The target is a nuclear transport factor 2 family protein from Flavobacterium.

Target sequence: MKSSDTKESSIRAVLTNYFNGIYNGDVPLLQSVFYSQAIIGFDLSGETHFKTLNQYLEGVKNRKSPKELGEEFKMKIISLEIINNTAMAKVQVPIFEYDYYDFLSLIVVDGKWVISNKLASKVN

Starting antibody Fv, numbered sequentially along each chain: VH: QVQLVQSGAEVKKPGASVKVSCKASGYTFDLYRIHWVRQAPGQGLEWMGYISFRSGKTEYNQKFKDRVTMTRDTSTSTVYMELSSLRSEDTAVYYCARDDILNVKDFYWGQGTLVTVSS VL: DVVMTQSPLSLPVTLGQPASISCRSSQSLLGTNGNNILHWFQQRPGQSPRRLIYKASNRDSGVPDRFSGSGSGTDFTLKISRVEAEDVGVYYCSQDFYGRWTFGGGTKVEIK

Folding the sequences together gives this model.
Amino acid sequence: MKSSDTKESSIRAVLTNYFNGIYNGDVPLLQSVFYSQAIIGFDLSGETHFKTLNQYLEGVKNRKSPKELGEEFKMKIISLEIINNTAMAKVQVPIFEYDYYDFLSLIVVDGKWVISNKLASKVN
Amino acid sequence: QVQLVQSGAEVKKPGASVKVSCKASGYTFDLYRIHWVRQAPGQGLEWMGYISFRSGKTEYNQKFKDRVTMTRDTSTSTVYMELSSLRSEDTAVYYCARDDILNVKDFYWGQGTLVTVSS
Amino acid sequence: DVVMTQSPLSLPVTLGQPASISCRSSQSLLGTNGNNILHWFQQRPGQSPRRLIYKASNRDSGVPDRFSGSGSGTDFTLKISRVEAEDVGVYYCSQDFYGRWTFGGGTKVEIK
Repeated sequence: MKSSDTKESSIRAVLTNYFNGIYNGDVPLLQSVFYSQAIIGFDLSGETHFKTLNQYLEGVKNRKSPKELGEEFKMKIISLEIINNTAMAKVQVPIFEYDYYDFLSLIVVDGKWVISNKLASKVN
Repeated sequence: QVQLVQSGAEVKKPGASVKVSCKASGYTFDLYRIHWVRQAPGQGLEWMGYISFRSGKTEYNQKFKDRVTMTRDTSTSTVYMELSSLRSEDTAVYYCARDDILNVKDFYWGQGTLVTVSS
Repeated sequence: DVVMTQSPLSLPVTLGQPASISCRSSQSLLGTNGNNILHWFQQRPGQSPRRLIYKASNRDSGVPDRFSGSGSGTDFTLKISRVEAEDVGVYYCSQDFYGRWTFGGGTKVEIK
């Protein structure tokens, strides 16, 4: 039986890998934190866009990373709620001179916590 | 098709300033950096710095930090590079280059602007 | 700052023969994501520079397949498999880590 502290610790590790994956443009690391069929949605100035995980990762591959641009790492967890083997995280991802907020849904698949849904909004 | 069009050639006296413009045309987003690179006659390429078009944040080569100012006008999609206290060694072709953040394949140079500094 | 050193400075080549240009950086250009942040530019006489290769080995759009880039870390090579008359010009390597660019001194390619 996992305690909530153990679950929280595991989820925070996944979110840390998510942040490092974005910061470094590390596609294998990012792929590792997502469910393979994760739904990825974006609110870009009021327009809704959806991508498959592969489409999202292709975008990461083809863009400059925040590290390559010399941006400071400022990503953080705002809140985390855990119910059994599901979780919701609100995170802040300041990159590319935008202030992104992500809602991340997490679930256990084959004994591992993975991100099943990402909804990102660009806040000015 | 993105194009970068720079202002015309300039002749300046030592001690003066020059302001070179670089205007983007065609389909563009605002998430890019405009770099300035100069090339003195018969010499190689020398990076001067960049300005982020979205935020106006600048990063300068230390060599030019006290004499260069880069600005942008979002309403006209134009970036400016001003170099002050000109000397004969500043005679060069000044290029702008657009470096796109969201697609590394999108990279463009302006046509260059000759600045001649002579008495 | 990262220093970029090119060799040779001048490269006379027979039409149709291969050419090879070396670039060495004073620091590793290999990022944590496995990308080398090293680019190659061509400048034909009287023209603006043109990017040929980005991230060490990726050909830019419209660049002929006779151009190839290789190398990792501190040592990089641009190869032209069969030099054509239009390949005359000066070639520069560059790095752009943290958005701060430095260029090699250039290699002038000429037809013998």

All structures and outcomes here are computed predictions rather than measurements, and may not reflect real binding.

## Mutant 1: VH R54L

VH R54, in CDR-H2, lay against target E97 and Y98 and hydrogen-bonded to the latter. The predicted verdict on R54L was a loss. Leucine kept only the packing against target Y98, suggesting that arginine's reach and polar tip mattered.

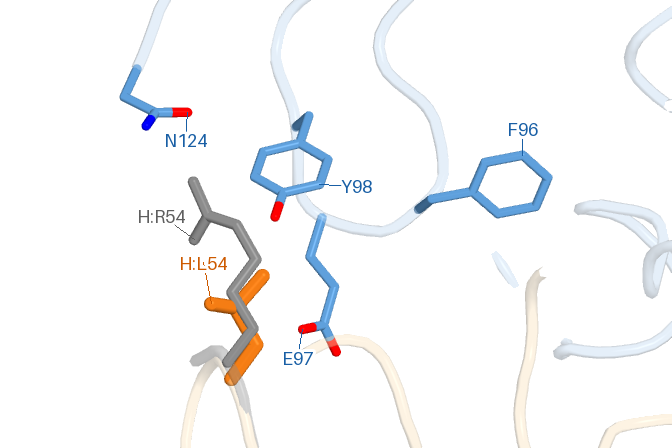
VH R54L with target F96, E97, Y98 and N124 (old side chain gray, new orange, target blue). These views use one predicted model apiece and draw its polar contacts as dashes; the text goes by what most predictions agree on, which may be fewer bonds.

## Mutant 2: VH I101D and VL Y98G

VH I101, in CDR-H3, touched target L69 and F96, while VL Y98, in CDR-L3, touched target G70. In the prediction, I101D with Y98G seemed to hurt. Their backbone hydrogen bonds, to target K64 and E68 respectively, survived, but the F96 and G70 contacts disappeared. Lost packing or a charge beside hydrophobic residues could be responsible.

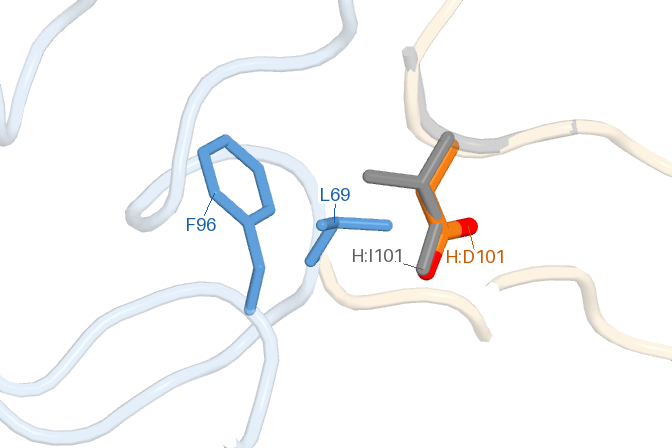
VH I101D with target L69 and F96.

## Mutant 3: VH S52N and VH I101V

VH S52, in CDR-H2, hydrogen-bonded to target E97, and VH I101 rested on target L69 and F96. Once S52N and I101V were introduced, the antibody became a weaker predicted binder. Both new residues kept the same partners, so the contacts did not explain the drop.

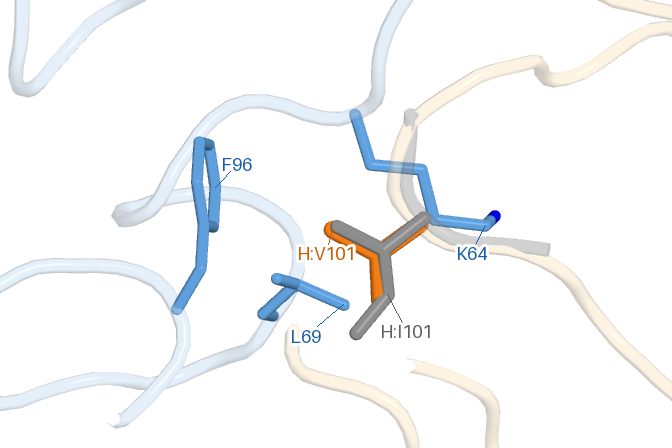
VH I101V with target K64, L69 and F96.

## Mutant 4: VH L31I and VH R54L

VH L31, in CDR-H1, leaned on target F96 and Y98, and VH R54 engaged target E97 and Y98. After L31I and R54L, the antibody was predicted to hold on more loosely than the baseline. It docked differently, with VH I31 against target L44, H49 and K51, and VH L54 grazing K51. Disturbing two neighbors of target Y98 may have unsettled the original arrangement.

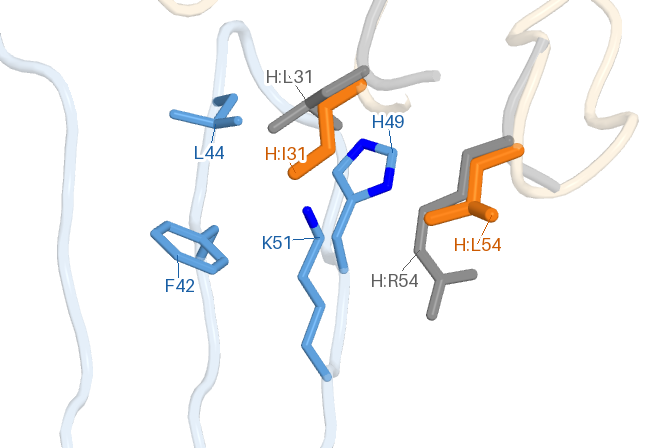
VH L31I and R54L with target F42, L44, H49 and K51, the old binder overlaid on the new pose.

## Mutant 5: VH F53P

VH F53, in CDR-H2, had no lasting contact with the target. Predicted affinity following F53P turned out lower. Proline made no contact either, but VH L31 and L102 both lost their packing against target F96. The phenylalanine may have supported the surrounding loops, or proline may have distorted the backbone.

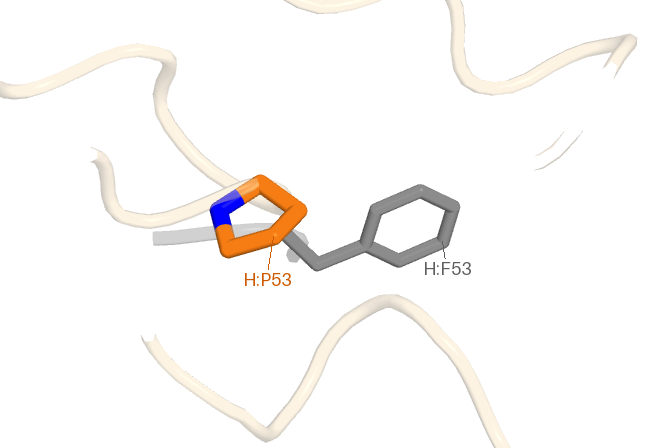
VH F53P, with no target residue near enough to draw.

## Mutant 6: VH R54T

The baseline, still the starting design, had VH R54 against target E97 and Y98. The computed verdict on R54T was a loss. Threonine found no stable partner, and the binding pose changed. Like leucine, it probably could not replace arginine's long, hydrogen-bonding side chain.

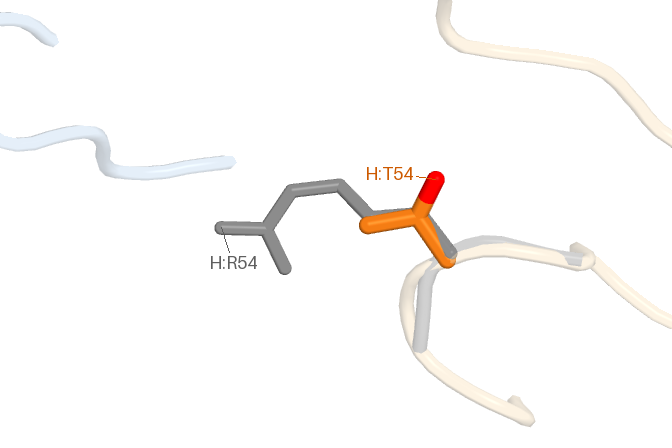
VH R54T, with the old binder overlaid on the new pose and no target residue near enough to draw.

## Mutant 7: VL G31M

VL G31, in CDR-L1, made no consistent contact. The G31M mutation seemed to help predicted binding, and this mutant became the baseline.

Methionine lay against target K67 and E68. Both are charged, but their carbon stems can accommodate a flexible hydrophobic neighbor, which may explain the gain. Nearby, VL N33 traded its hydrogen bond to target E68 for one to the target G25 backbone, plus contact with target D26. VL I37 lost contact with target E68, while VL D96 came close to that like-charged residue.

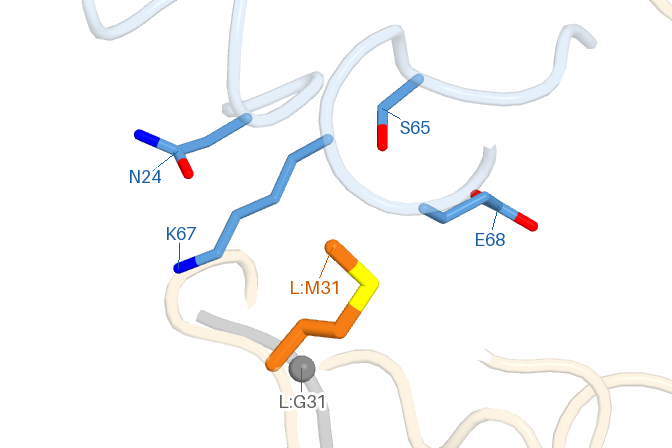
VL G31M with target N24, S65, K67 and E68.

## Mutant 8: VH D99E and VL M31G

VH D99, in CDR-H3, formed a salt bridge with target K64, and VL M31 touched target K67 and E68. Once D99E and M31G were introduced, modelled binding became weaker. Glutamate kept the bridge and lay against the lysine, while glycine gave up methionine's packing and the neighboring contacts reverted. Losing methionine was the likelier cause, though D99E was never tested alone.

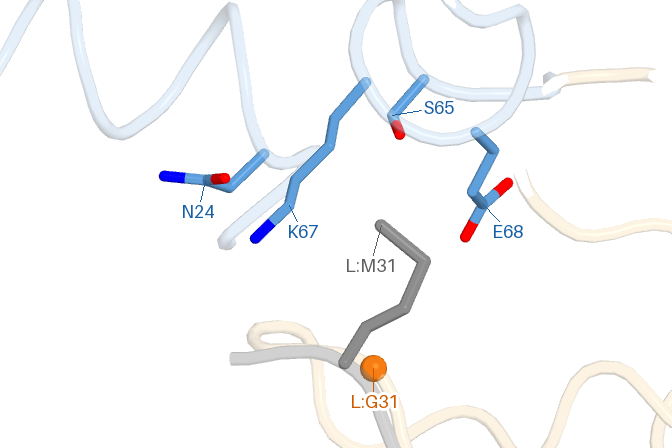
VL M31G with target N24, S65, K67 and E68.

## Mutant 9: VH L31P

In this baseline, VH L31 rested against target Y98. After L31P, the antibody was expected to grip more tightly, and the mutation was carried forward. Proline touched the same tyrosine, so no new contact explained the gain. Its ring may have stiffened CDR-H1 in a suitable shape.

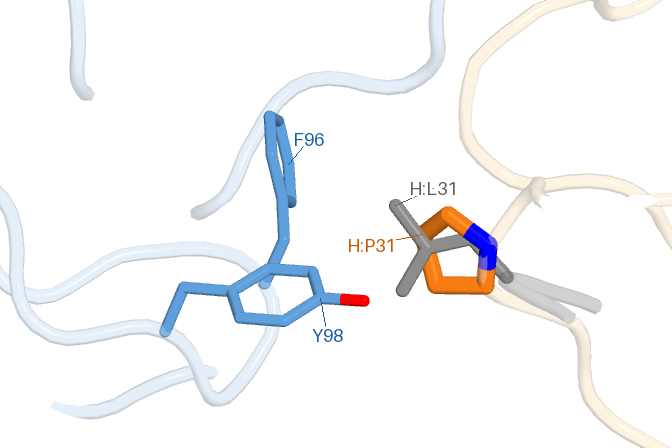
VH L31P with target F96 and Y98.

## Mutant 10: VH L102Y

VH L102, in CDR-H3, sat against target F96. Computed affinity following L102Y turned out lower. Tyrosine kept that contact and even added a hydrogen bond to target Y100. Perhaps accommodating the larger, more polar ring cost more than the bond returned.

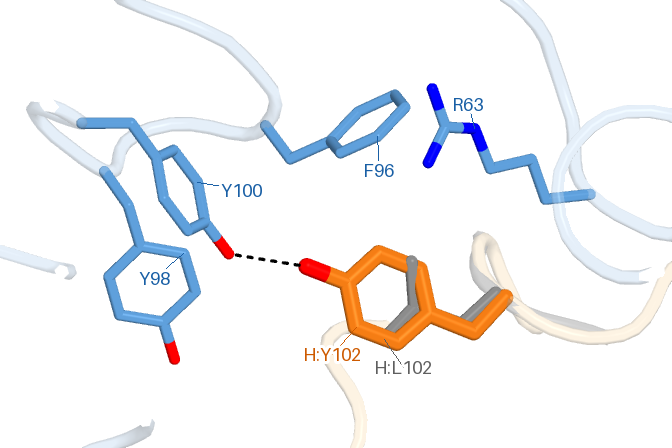
VH L102Y with target R63, F96, Y98 and Y100.

## Mutant 11: VL T32S

VL T32, in CDR-L1, only brushed target N24, D26 and K67. The predicted verdict on T32S was neutral, and the baseline stayed. Serine still grazed the first two, suggesting that threonine's methyl group contributed little.

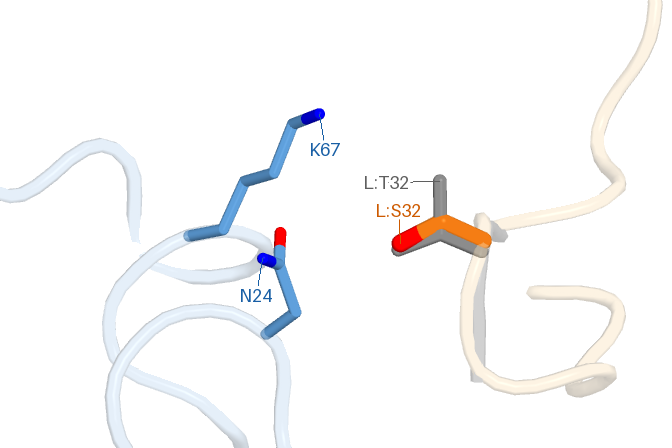
VL T32S with target N24 and K67.

## Mutant 12: VH P31D and VL N33T

VH P31 touched target Y98, while VL N33 hydrogen-bonded to the backbone of target N24 and G25 and lay against G25 and D26. Together, P31D and N33T seemed to hurt predicted binding badly.

Aspartate replaced packing with a hydrogen bond to target Y98. Threonine touched target N24 and D26 but made neither backbone bond, and VH D99 lost its packing against target K64. Both proline's rigidity and asparagine's amide may have been missed.

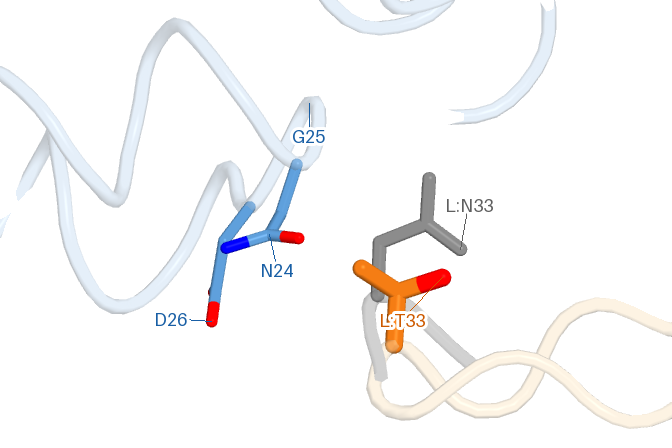
VL N33T with target N24, G25 and D26.

## Mutant 13: VH R33I and VH D100Q

VH R33, in CDR-H1, touched target L69 and hydrogen-bonded to its backbone, while VH D100, in CDR-H3, grazed target K64. With R33I and D100Q, predicted binding became neither clearly tighter nor weaker, and the pair was not kept. Both positions lost contact, but VL F97 gained packing against target E68, possibly compensating.

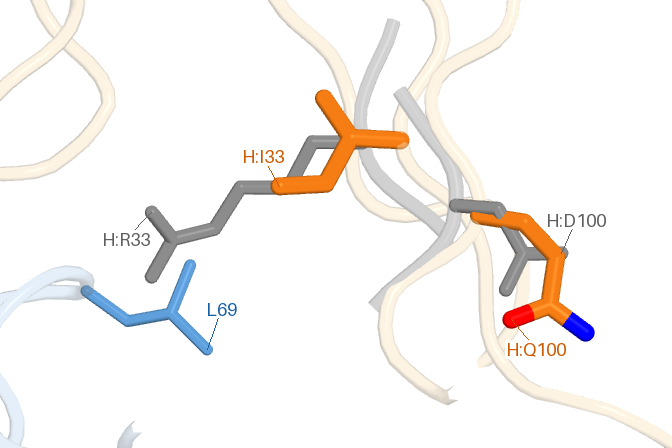
VH R33I and D100Q with target L69.

## Mutant 14: VH F29K and VH I101V

VH F29, in CDR-H1, skimmed target Y98, while VH I101 touched target L69 and F96 and bonded to the K64 backbone. After F29K and I101V, the antibody was predicted to hold on more tightly, and both joined the baseline.

Lysine and valine kept those contacts, and VL N33 lost its bond to target G25, leaving the gain unexplained. Since VH I101V had also appeared in a losing pair, with VH S52N, its own effect remained unclear.

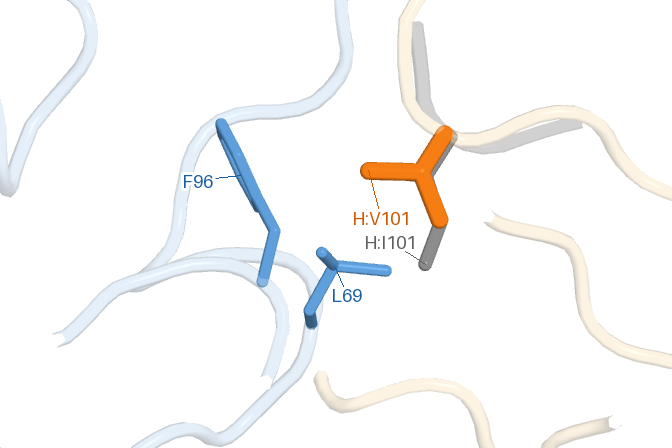
VH I101V with target L69 and F96.

## Mutant 15: VH Y50W

VH Y50, in CDR-H2, just reached target L69. Predicted affinity following Y50W was essentially unchanged, so tyrosine stayed. Tryptophan made no lasting contact, suggesting that the original touch mattered little.

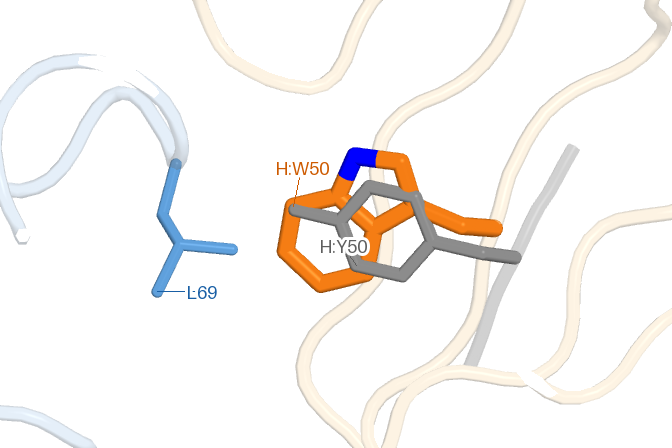
VH Y50W with target L69.

## Mutant 16: VH S52T and VL G99P

VH S52 hydrogen-bonded to target E97, and VL G99, in CDR-L3, shared a backbone hydrogen bond with target E68. The predicted verdict on S52T with G99P was a large loss.

Threonine touched target E97 without bonding, and proline lost contact. VL Y98 also lost its bond to target E68 and its packing on K67, while VH P31 left target Y98. Proline lacks a backbone NH and may have disrupted CDR-L3, though S52T could share the blame.

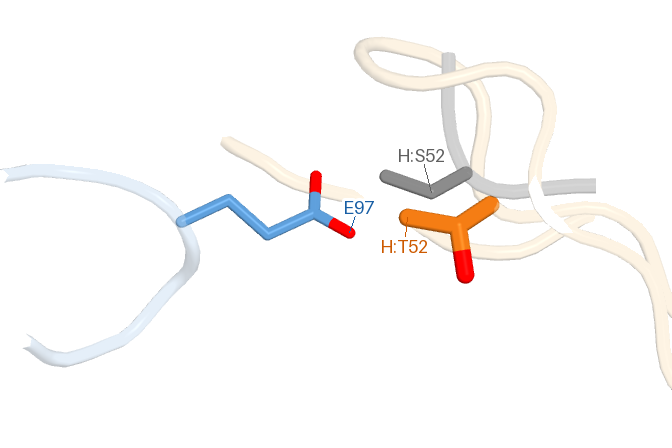
VH S52T with target E97.

## What the predictions favor

The best design was mutant 14, carrying VH F29K, L31P and I101V plus VL G31M. It was predicted to bind far better than the start, with a confidently modelled interface.

Final sequence: VH: QVQLVQSGAEVKKPGASVKVSCKASGYTKDPYRIHWVRQAPGQGLEWMGYISFRSGKTEYNQKFKDRVTMTRDTSTSTVYMELSSLRSEDTAVYYCARDDVLNVKDFYWGQGTLVTVSS VL: DVVMTQSPLSLPVTLGQPASISCRSSQSLLMTNGNNILHWFQQRPGQSPRRLIYKASNRDSGVPDRFSGSGSGTDFTLKISRVEAEDVGVYYCSQDFYGRWTFGGGTKVEIK

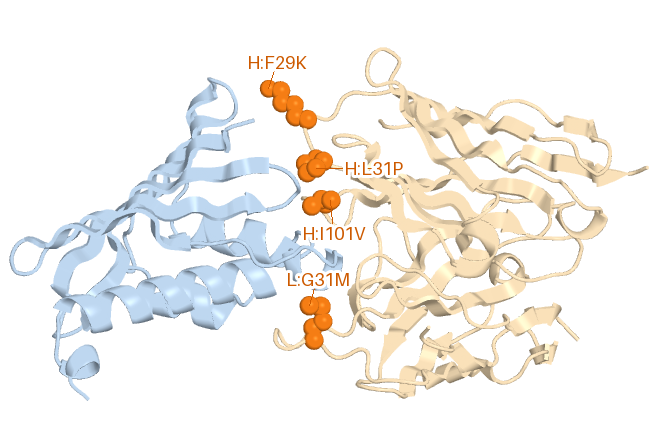
The final complex, with the target pale blue, the binder pale orange and side chains that differ from the start as orange spheres.

The predictions favor nonpolar packing: valine or isoleucine at VH 101 against target L69 and F96, leucine at VH 102 against target F96, proline at VH 31 against target Y98, and methionine at VL 31 along target K67 and E68.

They also favor keeping the polar network. VH D99 and VL D96 paired with target K64, the small VH S52 and S55 bonded to target E97, and VH R54 and VL N33 reached the target backbone. Backbone bonds joined CDR-H3 to target N62 and K64, and CDR-L3 to target E68.

The predictions argue against shortening VH R54, proline at VH 53 and tyrosine at VH 102. Aspartate at VH 31 or 101, larger residues at VH 52, and VL N33T, Y98G and G99P also look risky, though they were tested only in pairs.